# Nanobody replacements against a tail assembly chaperone

The target is a tail assembly chaperone: MARLTLEQTHQELGIGSYVEKPIRYRDKNGNEAGGEVLILIASHDEIVKAPDVWKLKNKAELTIDQLKKALIFLTVYHEEGEKFFPTVEDTGRLSSEVIEALYKAADEVLDFSGKNSISNQTMSSGASSSSMELAEEQ

The starting binder is a nanobody, numbered sequentially along its chain: QVQLQESGGGLVQPGGSLRLSCAASGFDSDDYFLSWVRQAPGEGREWVSSITISFNLTYYADSVKGRFTIARDNVKNTLYLLMDSLKSDDTAVYYCARGVAPNRPDSWGQGTQVTVSS

Co-folded model of the target and the binder:
């Protein structure tokens, strides 16, 4: 395994590129609707700064709802270079189902939660094959 | 039932370091901030730092940024506050808290005393 470099790692992560994700929801008649969005692969600093879009005077007032909305505002695109939400306030105009679906799609790409990281997902391969076997049975 | 229990406080010299721990359990959802909040003698509670359970994003009050580090161990369900370059103004009881916003906790522990004195 070669030593990592910043430039190779940045390129392999695809920072600044887009990943297409399907979105499904119920329309006004209760029928399945959907389409695709693009998720911008944002850097760590861009993600950390996302809540700044609310311009809160007191950072301690940031809610989980505002955090989720800021993240999808930053990362969800209709097409390359064109945000899905023209303003962060527009994230409040859609159903909770659609907002949560957009958030989950962005999380699948960007792993805001950290639950999908390689270091968190697998038991150490040096721990034994039984660790790997238990993880698979789950 | 949400349970939060702080430990690791003590007496330190200015410029010293401490690590606070909070055992956290009983959560029914990951859509919360976990926070450190402190209260100095005769003062109101002051927000110090927060980490999101589901996002691993960290936030700091300006007064501690660069000196304090919040961290979480997902396996042990333990929240930490690593405090470096401690000042007398950091003397307070430190509480671990949970809430939908850092300044609106719905649960907190009994606190651990940190005293910075020469």
């Amino acid at each position: 395994m070669a030593r990592l470099t910043l430039e190779q790692t940045h390129q392999e992560l695809g920072i600044g590129s887009y990943v297409e994700k399907p979105i499904r929801y119920r329309d006004k008649n209760g029928n399945e609707a959907g389409g695709e969005v693009l998720i911008l692969i944002a850097s760590h600093d861009e993600i950390v700064k996302a809540p700044d879009v609310w311009k809160l005077k007191n950072k301690a007032e940031l809610t989980i709802d505002q955090l989720k909305k800021a993240l999808i505002f930053l990362t969800v695109y209709h097409e390359e270079g064109e945000k899905f939400f023209p303003t962060v306030e527009d994230t409040g105009r859609l159903s909770s189902e659609v907002i949560e679906a957009l958030y989950k799609a962005a999380d699948e790409v960007l792993d805001f939660s950290g639950k999908n990281s390689i270091s968190n997902q697998t038991m150490s391969s040096g721990a034994s094959s039984s660790s790997m076997e238990l993880a698979e049975e789950q | 039932q949400v349970q939060l229990q702080e430990s690791g406080g003590g007496l330190v010299q200015p410029g010293g370091s401490l690590r606070l721990s909070c055992a956290a359990s009983g959560f029914d959802s990951d859509d919360y901030f976990l926070s450190w909040v402190r209260q100095a003698p005769g003062e109101g509670r002051e927000w110090v730092s927060s980490i999101t359970i589901s996002f691993n994003l960290t936030y700091y009050a300006d007064s501690v940024k660069g000196r304090f580090t919040i961290a979480r161990d997902n396996v042990k369900n333990t929240l930490y506050l690593l405090m470096d370059s401690l000042k007398s103004d950091d003397t307070a009881v430190y509480y671990c808290a949970r809430g939908v916003a850092p300044n609106r906790p719905d649960s907190w522990g009994q606190g651990t005393q940190v005293t910075v004195s020469s």

Every structure and binding outcome here comes from computation, not from experiment.

## CDR1 and the neighbouring loops

What is the verdict on Asp31→Leu in the starting binder?

Result: Unfavourable, with weaker predicted binding. In CDR1, Asp31 rests against target Ile64 and forms a salt bridge with target Lys68. Leucine cannot pair with that positive charge, which may explain why the mutant has no reliable modelled pose. The starting binder remains the template, the best design so far, from which each mutant is made and against which it is judged.

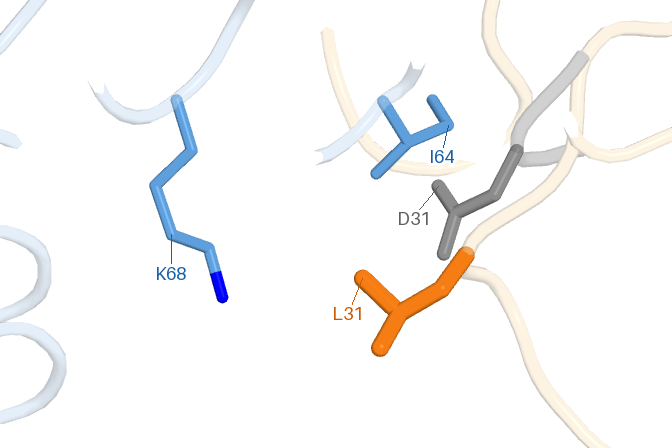
Asp31→Leu, with the old side chain in gray, the new one in orange, and target Ile64 and Lys68 in blue. Each close-up shows one of several predicted models, with close polar atoms joined by dashes; only those that persist from model to model count as bonds in the text.

Does Asp31→Tyr/Tyr32→Phe/Leu57→Ile/Ala101→Leu strengthen, weaken or preserve binding?

Result: It weakens binding greatly, by this prediction. The mutant gives up the acid facing target Lys68, reshapes the side chain against target Leu67, adds bulk beside target Thr63 and removes a hydroxyl at binder position 32. It cannot be placed with confidence, so the blame cannot be divided.

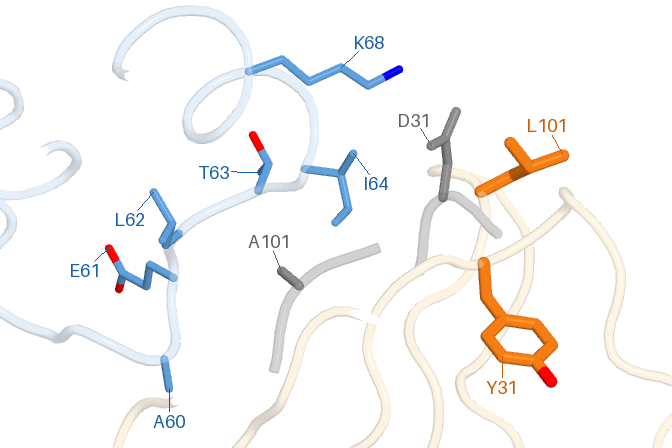
Ala101→Leu and Asp31→Tyr, overlaid on the template's pose, near target Thr63, Ile64 and Lys68.

Would Asp31→Arg/Val100→Ile/Ala101→Ser/Arg104→Glu make the binder better?

Result: Probably not; it is predicted to be worse. In the template's CDR3, Val100 makes a backbone hydrogen bond with target Ile64, while Ala101 leans on target Thr63 and Arg104 grazes it. The mutant's pose is uncertain. Arg31 might repel target Lys68, but the CDR3 replacements could matter too.

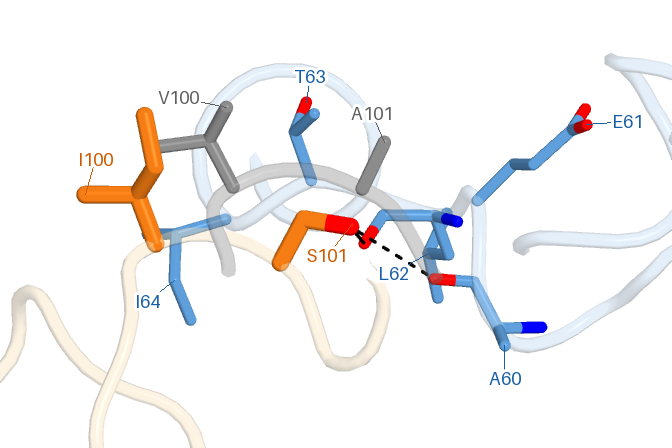
Ala101→Ser and Val100→Ile beside the target stretch from Ala60 to Ile64.

Would Asp31→Lys bind the target any differently from the template?

Result: Yes, more weakly, as modelled. Lysine puts a positive charge where aspartate pairs with target Lys68, and no dependable pose emerges. Since leucine also does worse here, the negative charge is probably what this position contributes.

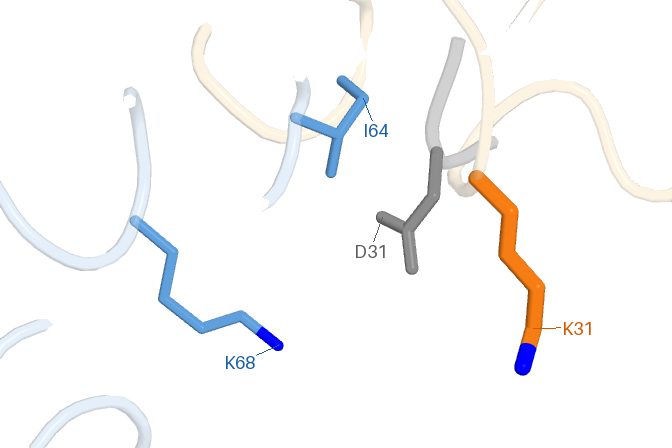
Asp31→Lys with target Ile64 and Lys68.

Would the Phe33→Leu mutant bind more weakly than the template, or more strongly?

Result: More weakly, the prediction suggests. The Phe33 ring spans target Leu62, Thr63 and Ile64, whereas leucine reaches only Ile64 and the binder shifts. Both side chains are hydrophobic, so the broad, flat ring seems to be what suits this surface.

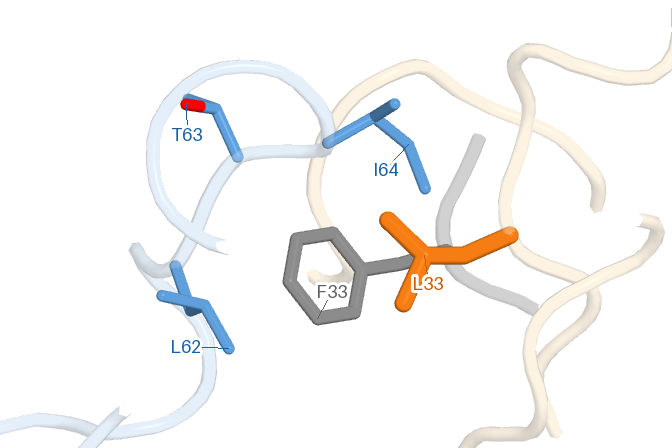
Phe33→Leu with target Leu62, Thr63 and Ile64.

Does Tyr32→Phe give tighter, looser or the same binding?

Result: About the same, as computed. Either ring only brushes target Ile64, so the hydroxyl appears to add little. The template keeps Tyr32.

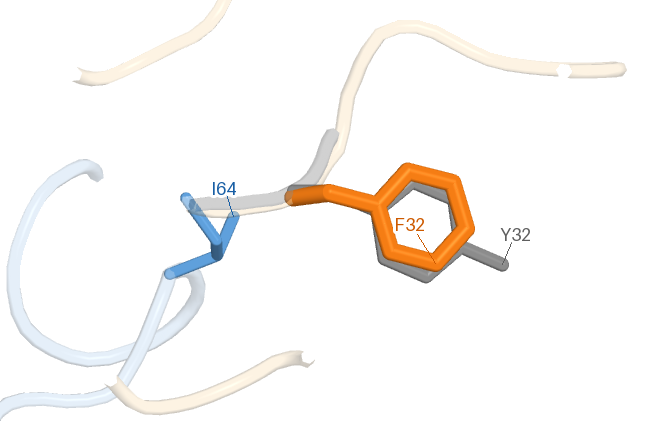
Tyr32→Phe near target Ile64, with the template overlaid on the mutant's pose.

What is the verdict on Asp30→Ala/Thr52→Asp/Ser54→Val/Leu57→Val?

Result: Unfavourable, with much weaker predicted binding. In the template's CDR2, Ser54 shares a backbone hydrogen bond with target Ser113, Leu57 sits against target Leu67, and Thr52 skims target Ile64 and Leu67. Binder Asp30 hardly reaches target Lys115. A charged Asp52 beside hydrophobic residues could be costly, but without a trustworthy pose that is conjecture.

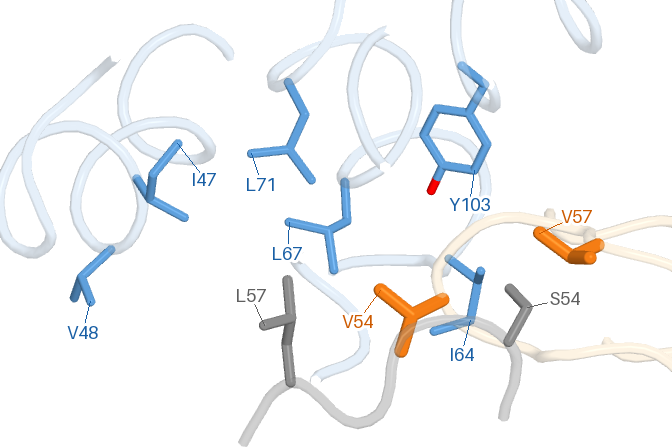
Ser54→Val and Leu57→Val with target Ile47, Val48, Ile64, Leu67, Leu71 and Tyr103.

Is Tyr32→Thr expected to strengthen, weaken or preserve binding?

Result: Weaken it, by this computed estimate. Tyr32 has only a glancing contact with target Ile64, which does not explain the loss, and the mutant's pose is unresolved. Because phenylalanine is tolerated, a ring here may support the shape of CDR1.

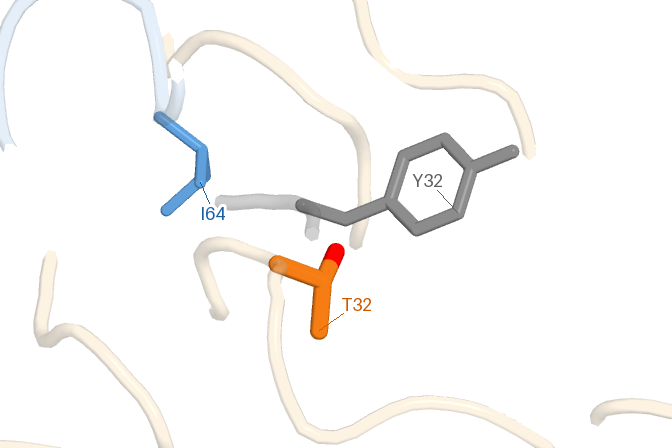
Tyr32→Thr beside target Ile64.

## CDR2 and the surrounding hydrophobic contacts

Would Phe55→Gly make the binder better?

Result: Probably yes; predicted binding improves. This is surprising, because Phe55 nestles among target Ile64, Leu67, Lys68, Leu71, Tyr103 and Phe112, while glycine makes no lasting contact. The binder shifts, however: its Phe33 gains target Leu67, its Ser54 settles against target Ser113, and its Asn56 hydrogen-bonds to the backbone of target Asp111. Less bulk or more backbone freedom may let the loop sit better. This mutant becomes the template.

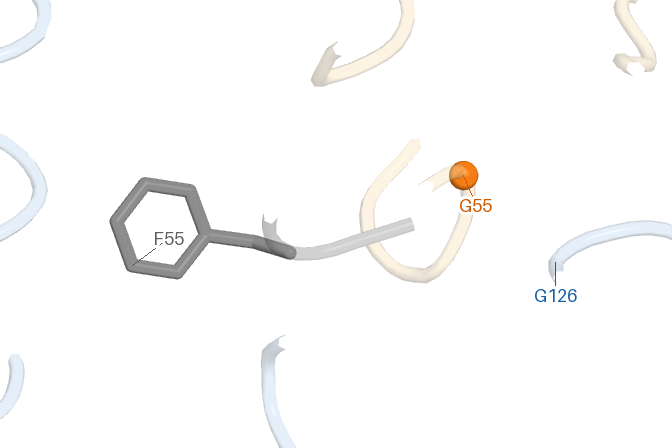
Phe55→Gly with target Gly126, the previous template overlaid on the new pose.

Would Leu57→Val bind any differently from this new template?

Result: Yes, far more weakly, according to the prediction. Leu57 lies against target Leu67, and the shorter, beta-branched valine may fail to reach it. No convincing pose is found, which suggests that hydrophobic character alone is not enough here.

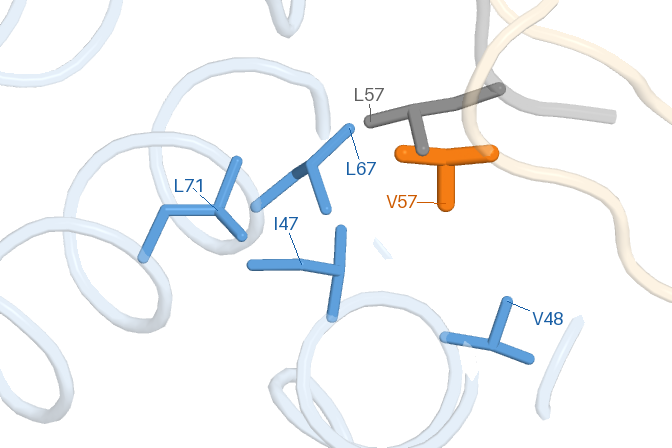
Leu57→Val with target Ile47, Val48, Leu67 and Leu71.

Would the Pro105→Leu mutant bind more weakly or more strongly?

Result: Probably neither; modelled binding is roughly equal. The pose moves, but neither residue at this CDR3 position holds a contact with the target. The template keeps Pro105.

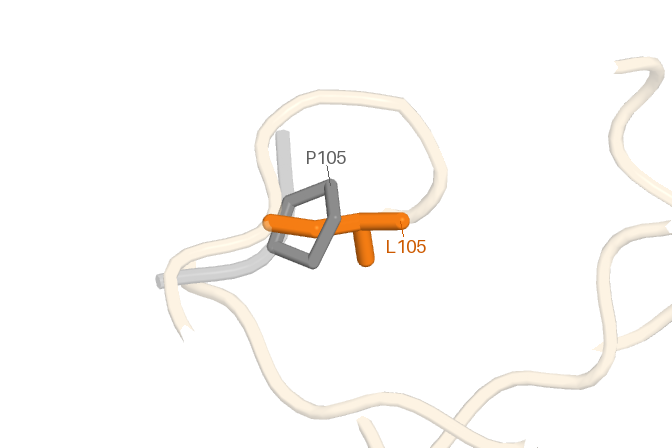
Pro105→Leu, with no target residue near enough to be drawn.

Does Gly55→Thr/Leu57→Ile/Val100→Tyr/Asn103→Ile give tighter, looser or the same binding?

Result: Much looser, as predicted. Besides adding a side chain at Gly55, the mutant alters the binder residues that meet target Leu67 (Leu57), Ile64 (Val100), and Ala60 and Glu61 (Asn103). Extra bulk and branching might distort CDR2 or the backbone hydrogen bonds of CDR3, but the pose is too uncertain to tell.

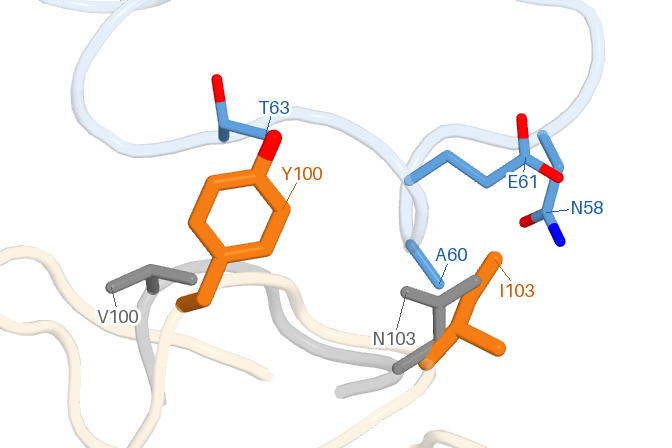
Asn103→Ile and Val100→Tyr, overlaid on the template's pose, near target Asn58, Ala60, Glu61 and Thr63.

What is the verdict on Phe33→Met?

Result: Unfavourable, with a large drop in predicted binding. Phe33 now covers target Leu62, Thr63, Ile64 and Leu67, and the methionine mutant finds no reliable placement. As with leucine, a hydrophobic chain seems a poor substitute for the rigid ring.

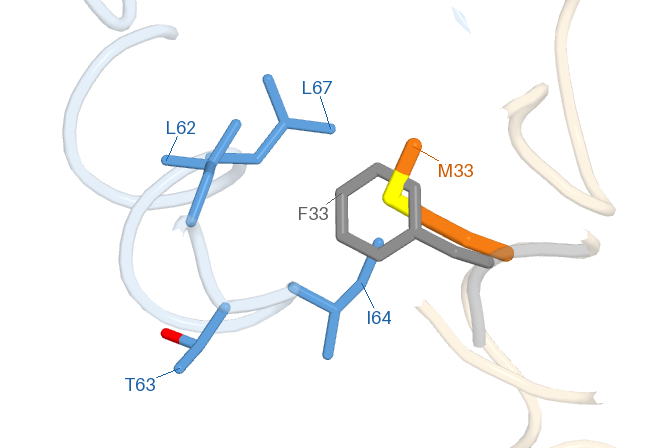
Phe33→Met, overlaid on the template's pose, with target Leu62, Thr63, Ile64 and Leu67.

## CDR3 and the other loops

Does Pro102→Met strengthen, weaken or preserve binding?

Result: It strengthens binding, by this prediction. Pro102 touches target Ala60. Methionine keeps that contact, reaches target Leu62 and forms a backbone hydrogen bond with it, plausibly helped by the backbone NH and flexibility that proline lacks. Elsewhere, binder Leu57 gains target Ile47, and binder Tyr59 meets target Val48 and hydrogen-bonds to its backbone, though binder Ala101 loses target Thr63. Met102 joins Gly55 in the template.

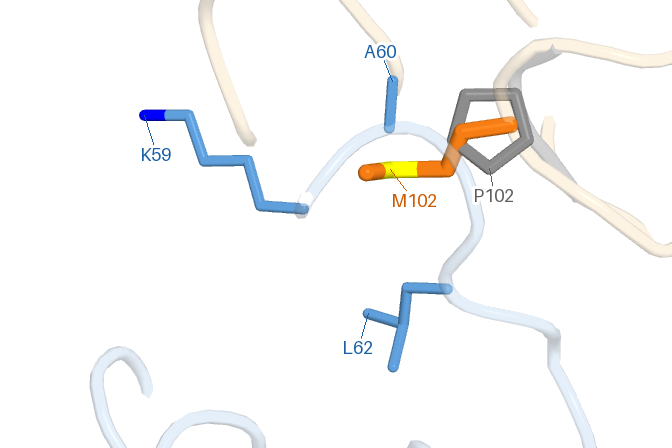
Pro102→Met with target Lys59, Ala60 and Leu62.

Would Ser54→Gln make the binder better?

Result: Probably not; predicted binding looks unchanged. The longer glutamine keeps the CDR2 contact with target Ser113 and extends to target Lys115, but touching more of this polar loop appears to bring little. The template keeps Ser54.

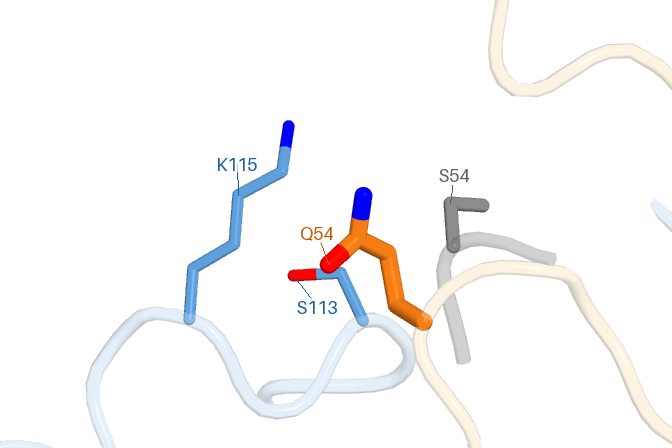
Ser54→Gln with target Ser113 and Lys115.

Would Asp31→Lys/Val100→Ile/Met102→Leu/Asn103→Asp bind any differently from the template?

Result: Yes, far more weakly, as modelled. Lys31 loses the salt bridge to target Lys68, and Asp103 brings a negative charge close to target Glu61. The pose shifts and binder Tyr59 leaves target Val48. CDR3 keeps its backbone hydrogen bonds, Leu102 adds another to target Ala60, and Ala101 regains target Thr63. The charge changes are therefore plausible culprits, although neither is isolated on this template.

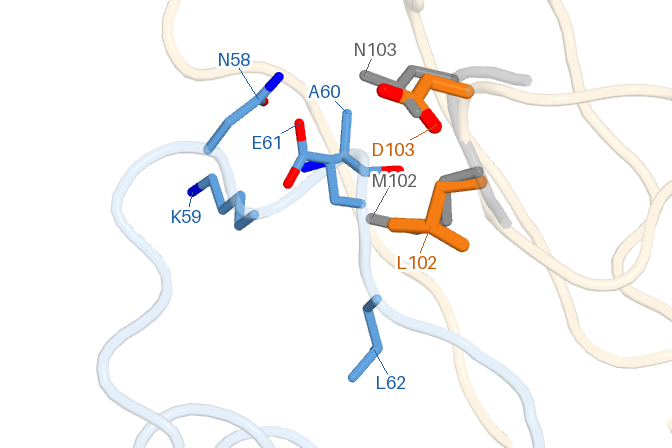
Met102→Leu and Asn103→Asp beside the target stretch from Asn58 to Leu62.

Would the Asp30→Ser/Thr52→Tyr/Gly99→Ala/Asn103→Gly mutant bind more weakly or more strongly?

Result: More strongly, the prediction suggests. Where Thr52 only skims target Ile64 and Leu67, tyrosine presses against both, reaches target Tyr103 and Phe112, and hydrogen-bonds to that Tyr103. Binder Gly103 keeps the backbone hydrogen bond to target Ala60 but gives up the packing against Ala60 and Glu61. Ser30 loses the template's salt bridge to target Lys115, and position 99 makes no stable contact before or after.

Elsewhere, binder Ala101 regains target Thr63, and binder Lys65 no longer sits near the like charge of target Lys59. Tyr52 may be filling part of the patch vacated by Phe55, but no replacement can be credited alone. All are carried forward.

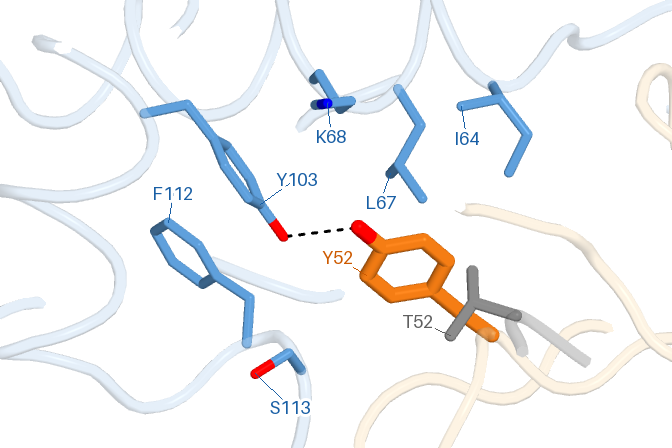
Thr52→Tyr with target Ile64, Leu67, Tyr103 and Phe112.

## The whole interface

The best design carries Asp30→Ser/Thr52→Tyr/Phe55→Gly/Gly99→Ala/Pro102→Met/Asn103→Gly. It is predicted to bind far better than the starting binder, and its interface is modelled with confidence.

Its sequence is: QVQLQESGGGLVQPGGSLRLSCAASGFDSSDYFLSWVRQAPGEGREWVSSIYISGNLTYYADSVKGRFTIARDNVKNTLYLLMDSLKSDDTAVYYCARAVAMGRPDSWGQGTQVTVSS

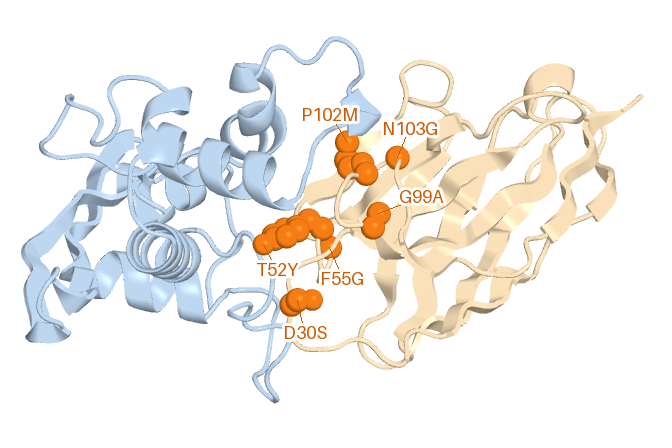
The final complex, with the target in pale blue, the binder in pale orange and the side chains that differ from the start as orange spheres.

What does this target want from a binder?

The predictions favour well-fitted hydrophobic cover for the target helix bearing Ile64 and Leu67. On the binder, that means an aromatic ring at 33 and leucine at 57, joined in the best design by Tyr52, with Tyr59 reaching target Val48 and Pro51. Glycine is preferred to phenylalanine at binder position 55, despite the ring's many contacts.

Along the target stretch from Lys59 to Ile64, they favour a CDR3 that pairs backbone to backbone through positions 100, 102 and 103, with methionine rather than proline at 102 and framework Trp47 packed alongside. Complementary charges complete the site: binder Asp31 pairs with target Lys68, binder Asp62 with target Lys59, and binder Arg104 with target Glu61.

The predictions argue against removing the binder's acid at 31, losing the ring at 32 or 33, or shortening Leu57. More tentatively, since the evidence comes from combined replacements, they also disfavour an acid at binder position 52 or 103.